# Mutating a minibinder against a PTS IIA component

The target is the IIA component of a mannose/fructose/sorbose family PTS system from Bacillota.

Target sequence: MIGLLVTGHANFGSGITSSVNLIAGEQEDYRYVDFLPTYSLEDLSRELNKALDDLKDCEHILVFADLVGGTPFRTAVEVGYPRGNVTVIGGTNLPMLLEVSMTRKFEDDVEELVKTALQTGSEQVLKYEFQAVQQEECEDGI

Starting binder sequence: SEAAREALGQIRRLLSVVAETPRTNGGEIPHDALRFILQRVTYLSRNLDRAQRREVVDQMRAAFRAGPLSPEARRIARRGLREVLTVKSKVDQ

Co-folded model of the target and the binder:
Amino acid sequence: MIGLLVTGHANFGSGITSSVNLIAGEQEDYRYVDFLPTYSLEDLSRELNKALDDLKDCEHILVFADLVGGTPFRTAVEVGYPRGNVTVIGGTNLPMLLEVSMTRKFEDDVEELVKTALQTGSEQVLKYEFQAVQQEECEDGI
Amino acid sequence: SEAAREALGQIRRLLSVVAETPRTNGGEIPHDALRFILQRVTYLSRNLDRAQRREVVDQMRAAFRAGPLSPEARRIARRGLREVLTVKSKVDQ
């Protein structure tokens, strides 16, 4: 099983996880760590290590951070590197997490999961384009 | 093509989520999860030709039959089938 760890500034981890739980249901092998305003770097490192330890039975761990190059991202790289089974992703949005949360039990290839997470995340970043009035004609074959 | 093969693989995984939820969850998949999955299936179907899209529709019907659907889930499912059948395909252009 591929484990998930979500981290970011303030309540990014807990906040986005509440949406994942609502939409995709309760998640196994899933942790989050909030980089709260009161945290030192040492506090963040300790909490990230604790979360990674909780996931140590997973064959691989995907860490989803809010901002590329931000403190949660950099710290996750630092604590994850010695473990040899950690991949860190930044620029996380809800579509990325939904894709991986729901499909990871059907895919053992980490690189494939990462690829689809990145594809889905970018595909869902859209500006709605208002259009002229449309006529809709549909036949339903169910 | 490589793009079509990748799309079909991703669609298979997405539809496995739909098929497995009725048996393992003891209930139906949440409606917004179903909407999300079917939007993904429609988007990926842009890489498929017409014959392949018909195969996807058959797979979708099979996944929907894996368990009972509420009236709202049936409406979402019907919309998803229609959208795959009518998607503007990159291959058909």
């Amino acid at each position: 099983m591929i484990g998930l760890l979500v981290t970011g500034h303030a309540n990014f981890g807990s906040g986005i996880t509440s949406s994942v739980n609502l939409i995709a249901g309760e998640q196994e092998d899933y942790r989050y760590v909030d980089f709260l305003p009161t945290y030192s770097l040492e506090d963040l490192s300790r909490e990230l290590n604790k979360a990674l330890d909780d996931l140590k039975d997973c064959e691989h761990i995907l860490v989803f951070a809010d901002l590329v190059g931000g403190t949660p991202f950099r710290t996750a790289v630092e604590v994850g590197y010695p473990r040899g089974n950690v991949t860190v992703i930044g620029g996380t949005n809800l579509p990325m997490l939904l894709e991986v949360s729901m499909t990871r039990k059907f895919e053992d290839d980490v690189e494939e999961l990462v690829k689809t997470a990145l594809q889905t995340g970018s595909e869902q970043v859209l500006k709605y384009e208002f259009q002229a009035v449309q006529q809709e004609e549909c036949e339903d074959g169910i | 093509s490589e793009a079509a093969r990748e799309a079909l693989g991703q669609i298979r995984r997405l539809l496995s989520v739909v098929a497995e939820t009725p048996r393992t969850n003891g209930g139906e998949i949440p409606h917004d999860a179903l909407r999300f999955i079917l939007q993904r299936v429609t988007y990926l179907s842009r890489n498929l030709d017409r014959a392949q899209r018909r195969e996807v529709v058959d797979q979708m019907r099979a996944a929907f039959r894996a368990g009972p659907l509420s009236p709202e889930a049936r409406r979402i499912a019907r919309r998803g089938l229609r959208e795959v059948l009518t998607v503007k395909s990159k291959v058909d252009q």

All structures and binding effects described here are computed predictions, not laboratory measurements.

1. The first design carries L14S/E20Q, and predicted affinity decreases from the starting baseline. Both positions are in binder helix 1, where L14 grazes target E99 and T103 and E20 rests against target F106. The mutant cannot be placed reliably on the target, so the contacts do not tell us which mutation matters.

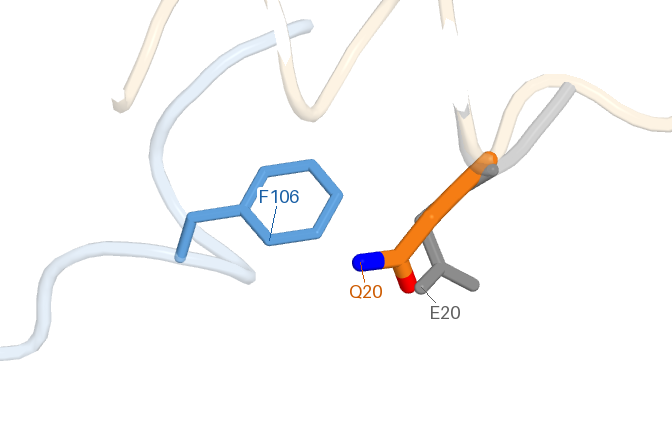
E20Q beside target F106, with the old side chain in gray, the new one in orange and the target in blue. The close-ups each come from a single predicted structure, whose polar contacts are dashed; the discussion ignores those that don't recur across predictions.

2. R40Y/R82Y is a much poorer predicted binder. In helix 2, binder R40 forms salt bridges with target E99 and E123 and a hydrogen bond to T120, while R82 in helix 4 only brushes target C138. The new binding geometry is uncertain, but removing a positive charge beside two glutamates is a plausible cost.

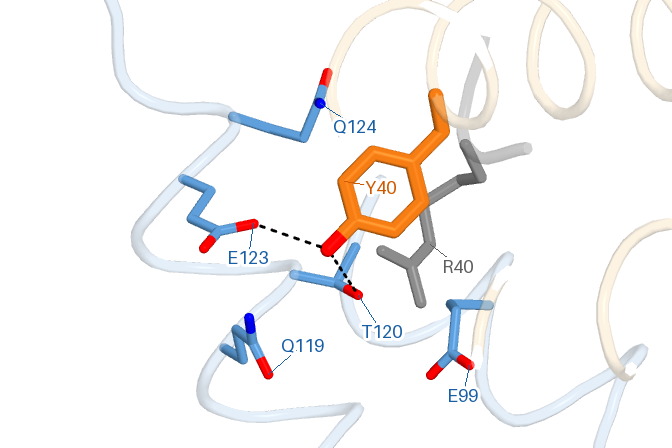
R40Y with target E99, Q119, T120, E123 and Q124.

3. With R40L/R74K, computed binding goes down. Binder R74, in helix 4, has only marginal contact with target I142, and lysine preserves its charge. The likelier problem is that leucine, like tyrosine, cannot replace the salt bridges of binder R40, though there is no dependable model to confirm this.

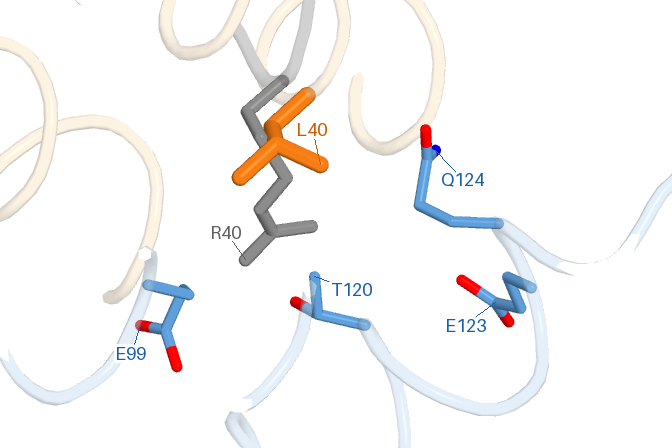
R40L with target E99, T120, E123 and Q124.

4. Q10R increases predicted affinity substantially. This helix 1 glutamine lies against target T116 and hydrogen bonds to Q119. Arginine keeps the bond to target Q119, adds one to T120 and forms salt bridges with E99 and E123, suggesting that its length and charge suit this acidic patch. Binder R13 and L14 also settle against target T103. Q10R joins the baseline.

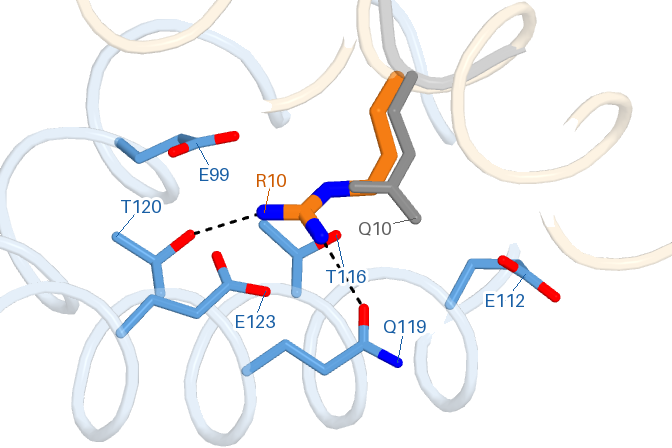
Q10R among target E99, E112, T116, Q119, T120 and E123.

5. V17L is predicted to be strongly deleterious. The helix 1 valine nestles against target M102, T103 and F106, and leucine loses the T103 contact. Binder R10 also gives up its salt bridge to target E99 and hydrogen bonds to Q119 and T120. Extra bulk here may disturb the fit further along the helix.

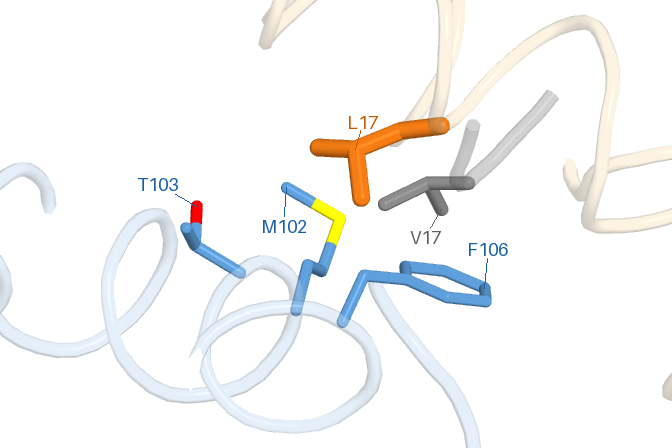
V17L against target M102, T103 and F106.

6. E6Q is predicted to be neutral, and the baseline keeps E6. This helix 1 glutamate forms a salt bridge with target K115, which glutamine hardly reaches. The charge pair seems to contribute little, although a new contact between binder P30 and target I23 could offset its loss.

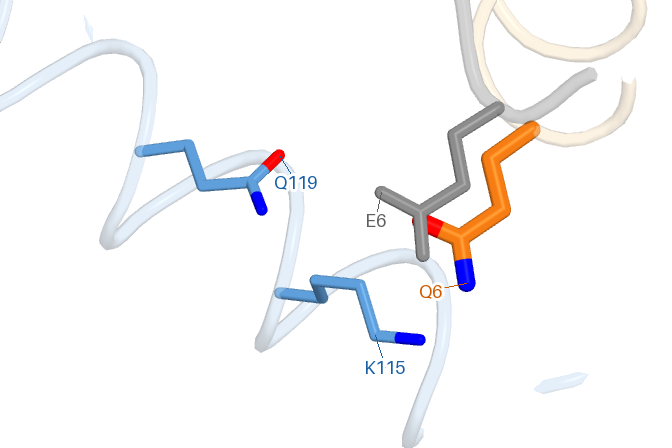
E6Q near target K115 and Q119.

7. V17I sends computed binding sharply down. Isoleucine still meets target M102, T103 and F106, but binder R13 loses its packing against target T103 and F106, as does binder L14 against T103. Isoleucine shares valine's branching near the backbone, so the extra carbon is the probable cause.

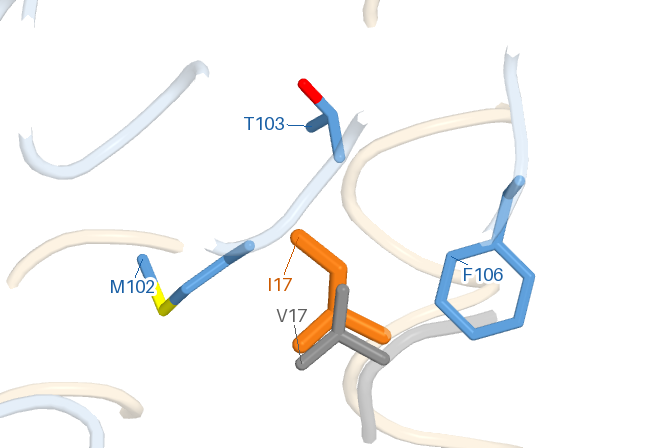
V17I against target M102, T103 and F106.

8. L14T/V17M makes a far poorer predicted binder. Threonine shortens the binder side chain that lies against target E99 and T103, while methionine lengthens the one facing M102, T103 and F106. Crowding at binder position 17 would fit the earlier designs, but with two mutations and no trustworthy placement, that remains an inference.

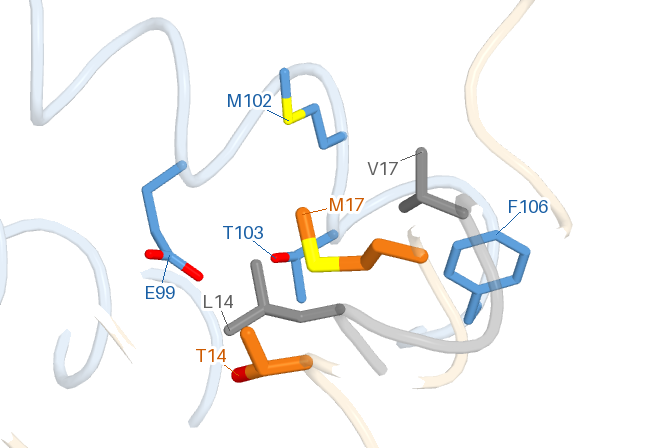
L14T and V17M with target E99, M102, T103 and F106.

9. R13V decreases predicted affinity. From helix 1, the arginine runs along target T103, F106 and E107 and forms a salt bridge with E107. Valine keeps the first two contacts but loses the glutamate, which suggests that this position benefits from reach and positive charge as well as packing.

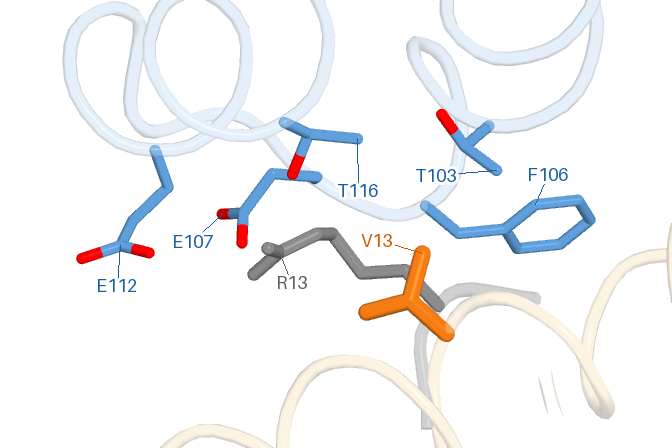
R13V with target T103, F106, E107, E112 and T116.

10. P30N/Y43I is a better predicted binder. In a binder loop, N30 sits against target I23, which proline only skims. In helix 2, I43 largely gives up the tyrosine's contact with target E123. Binder F36 gains contact with target T120, while binder R10 loses its salt bridge to target E123. Neither mutation can be credited alone, and both enter the baseline.

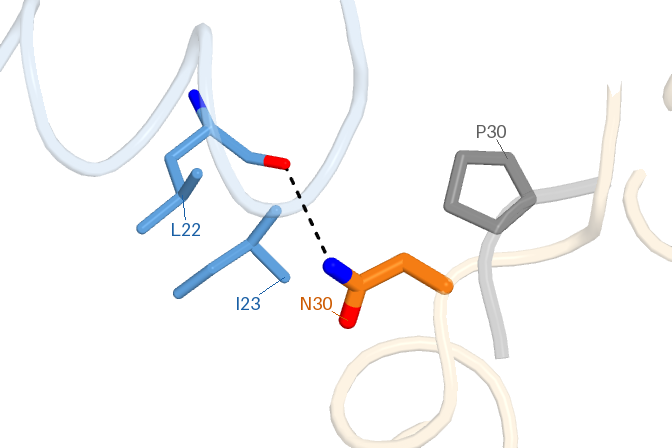
P30N beside target L22 and I23.

11. With R13Y/Q39N, predicted affinity decreases steeply. In binder helix 2, N39 retains the glutamine's hydrogen bond to target Q124. Binder Y13 keeps the arginine's packing partners and hydrogen bonds to the backbone of target F106, but cannot form the salt bridge with E107, and the binder shifts. Lost charge at position 13 is again a reasonable suspect.

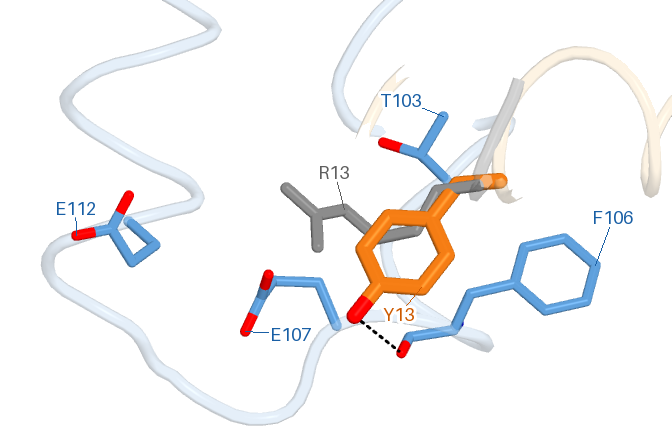
R13Y with target T103, F106, E107 and E112.

12. S16R/N30P is predicted to be deleterious. Position 16, in binder helix 1, contacts target F106 as either serine or arginine. Restoring the loop proline loosens the contact with target I23, and binder F36 loses target T120. This reverses two gains from design 10, pointing toward position 30 without excluding an effect of S16R.

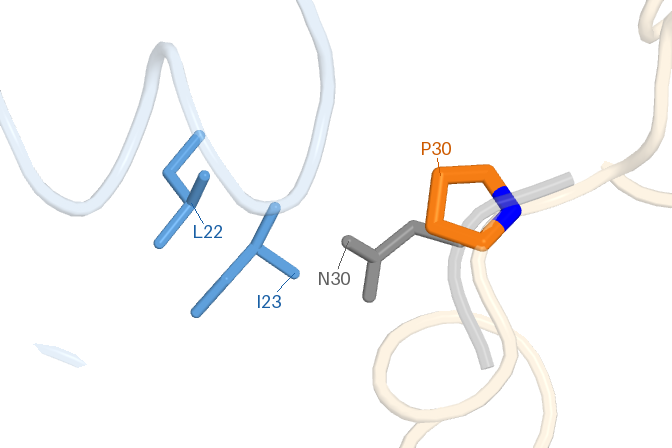
N30P beside target L22 and I23.

13. For F36V/L81M, computed binding goes down a long way. Binder F36 extends from helix 2 across target P95, L98, E99, M102, T120 and Q124, whereas valine makes no lasting contact. In helix 4, M81 also loses the leucine's contact with target I142. Uncovering the broad, partly hydrophobic surface under the ring is probably the greater cost.

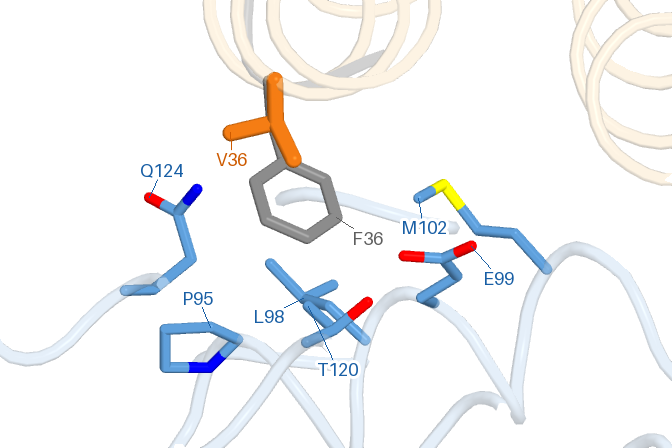
F36V with target P95, L98, E99, M102, T120 and Q124.

14. S16T/F36L gives a poorer predicted binder. Binder T16 still meets target F106, while binder L36 holds on to target P95, L98 and Q124 but misses E99, M102 and T120. The binder also moves on the target. Leucine appears to be only a partial substitute for the aromatic ring.

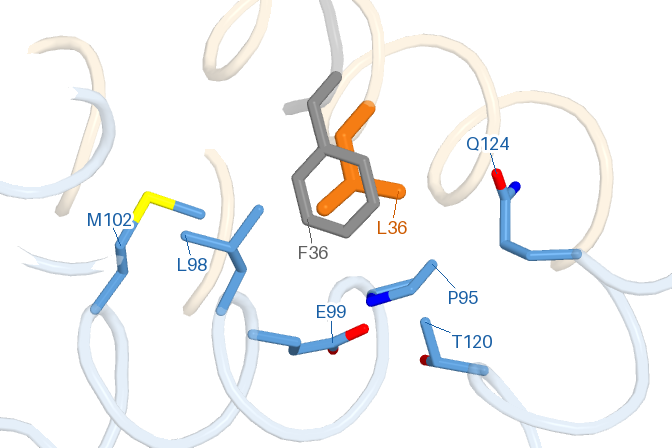
F36L with target P95, L98, E99, M102, T120 and Q124.

15. N30S/F36V is predicted to be highly deleterious. Binder S30 trades the asparagine's packing against target I23 for a hydrogen bond to its backbone, and binder V36 again fails to engage the target. Two large losses now share F36V, strengthening the inference that valine is too small here.

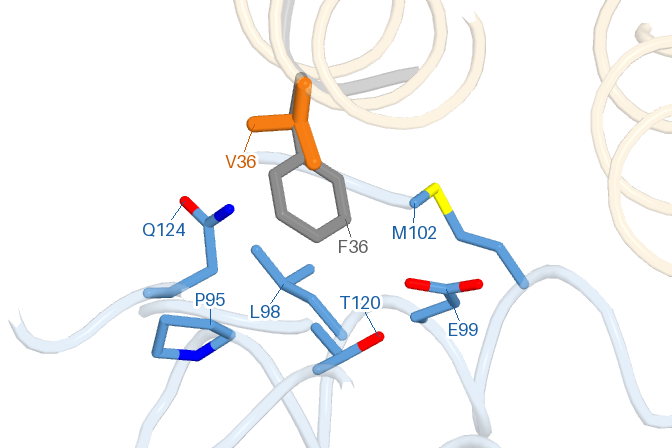
F36V amid target P95, L98, E99, M102, T120 and Q124.

16. N30F/A77I greatly decreases predicted affinity. Both mutations add hydrophobic bulk, one in the binder loop beside target I23 and the other in helix 4, where alanine lightly touches target I142. Either could cause crowding, but the modelled complex is too uncertain to explain the result.

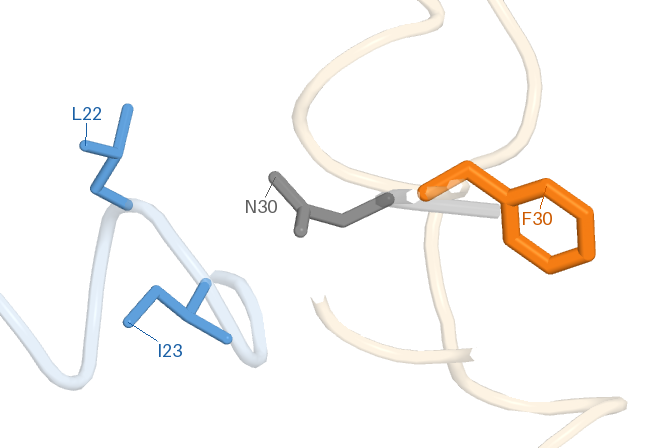
N30F near target L22 and I23, with the variant overlaid on the earlier design's pose.

17. With T21W/R75A, computed binding goes up. Binder T21, in helix 1, has no persistent target contact, while the larger tryptophan reaches target A24. Position 75, in helix 4, makes no regular contact before or after. The added packing is the visible explanation, although R75A may contribute indirectly. Both mutations pass into the baseline.

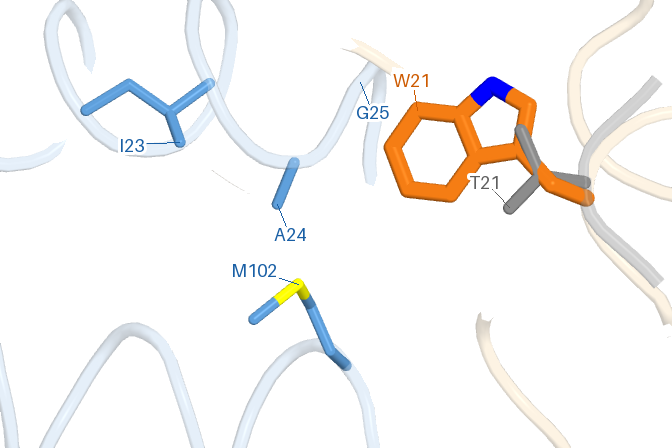
T21W with target I23, A24, G25 and M102.

18. E20M/I37F is a much poorer predicted binder. In helix 1, M20 keeps the contact with target F106, and in helix 2, F37 keeps the one with target M102. However, binder L14 loses target E99 and T103, and binder F36 loses E99 too. The larger ring may push its neighbors out of place, but E20M could share responsibility.

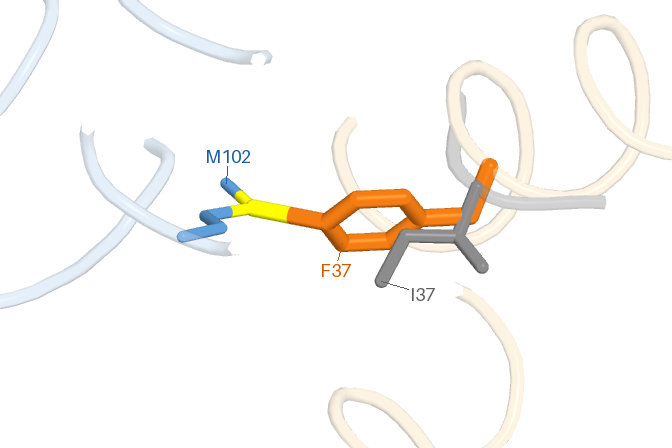
I37F against target M102.

The best design overall is design 17, which carries Q10R/T21W/P30N/Y43I/R75A. It is a far better predicted binder than the starting sequence, and its interface is modelled with confidence.

Final binder sequence: SEAAREALGRIRRLLSVVAEWPRTNGGEINHDALRFILQRVTILSRNLDRAQRREVVDQMRAAFRAGPLSPEARAIARRGLREVLTVKSKVDQ

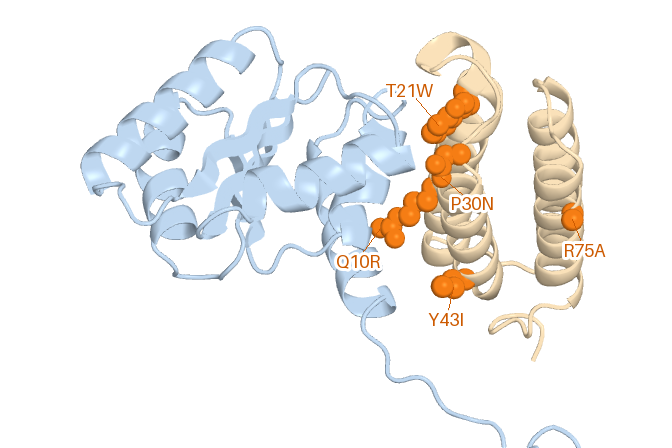
The final complex, with the target in pale blue, the binder in pale orange and side chains that differ from the start as orange spheres.

The predictions favor a binder whose first two helices fit closely over target M102, T103 and F106 and the adjoining P95 and L98. On the binder, that means a compact valine at 17 and a broad phenylalanine at 36, supported by L14 and I37. Asparagine at 30 and tryptophan at 21 extend the interface over target I23 and A24, though each arrives with a second mutation.

Around this center, the predictions favor arginine at binder positions 10, 13 and 40. R40 pairs with target E99 and E123, and R13 with target E107 and E112. R10 brings the largest predicted gain, yet in the final model it hydrogen bonds to target Q119 and lies against the like-charged K115 without its earlier salt bridges, so its value may not rest on any one charge pair. The changes to avoid in the binder are a larger side chain at 17, a smaller one at 36 and loss of positive charge at 13 or 40. More tentatively, the predictions also argue against phenylalanine at 30 or 37.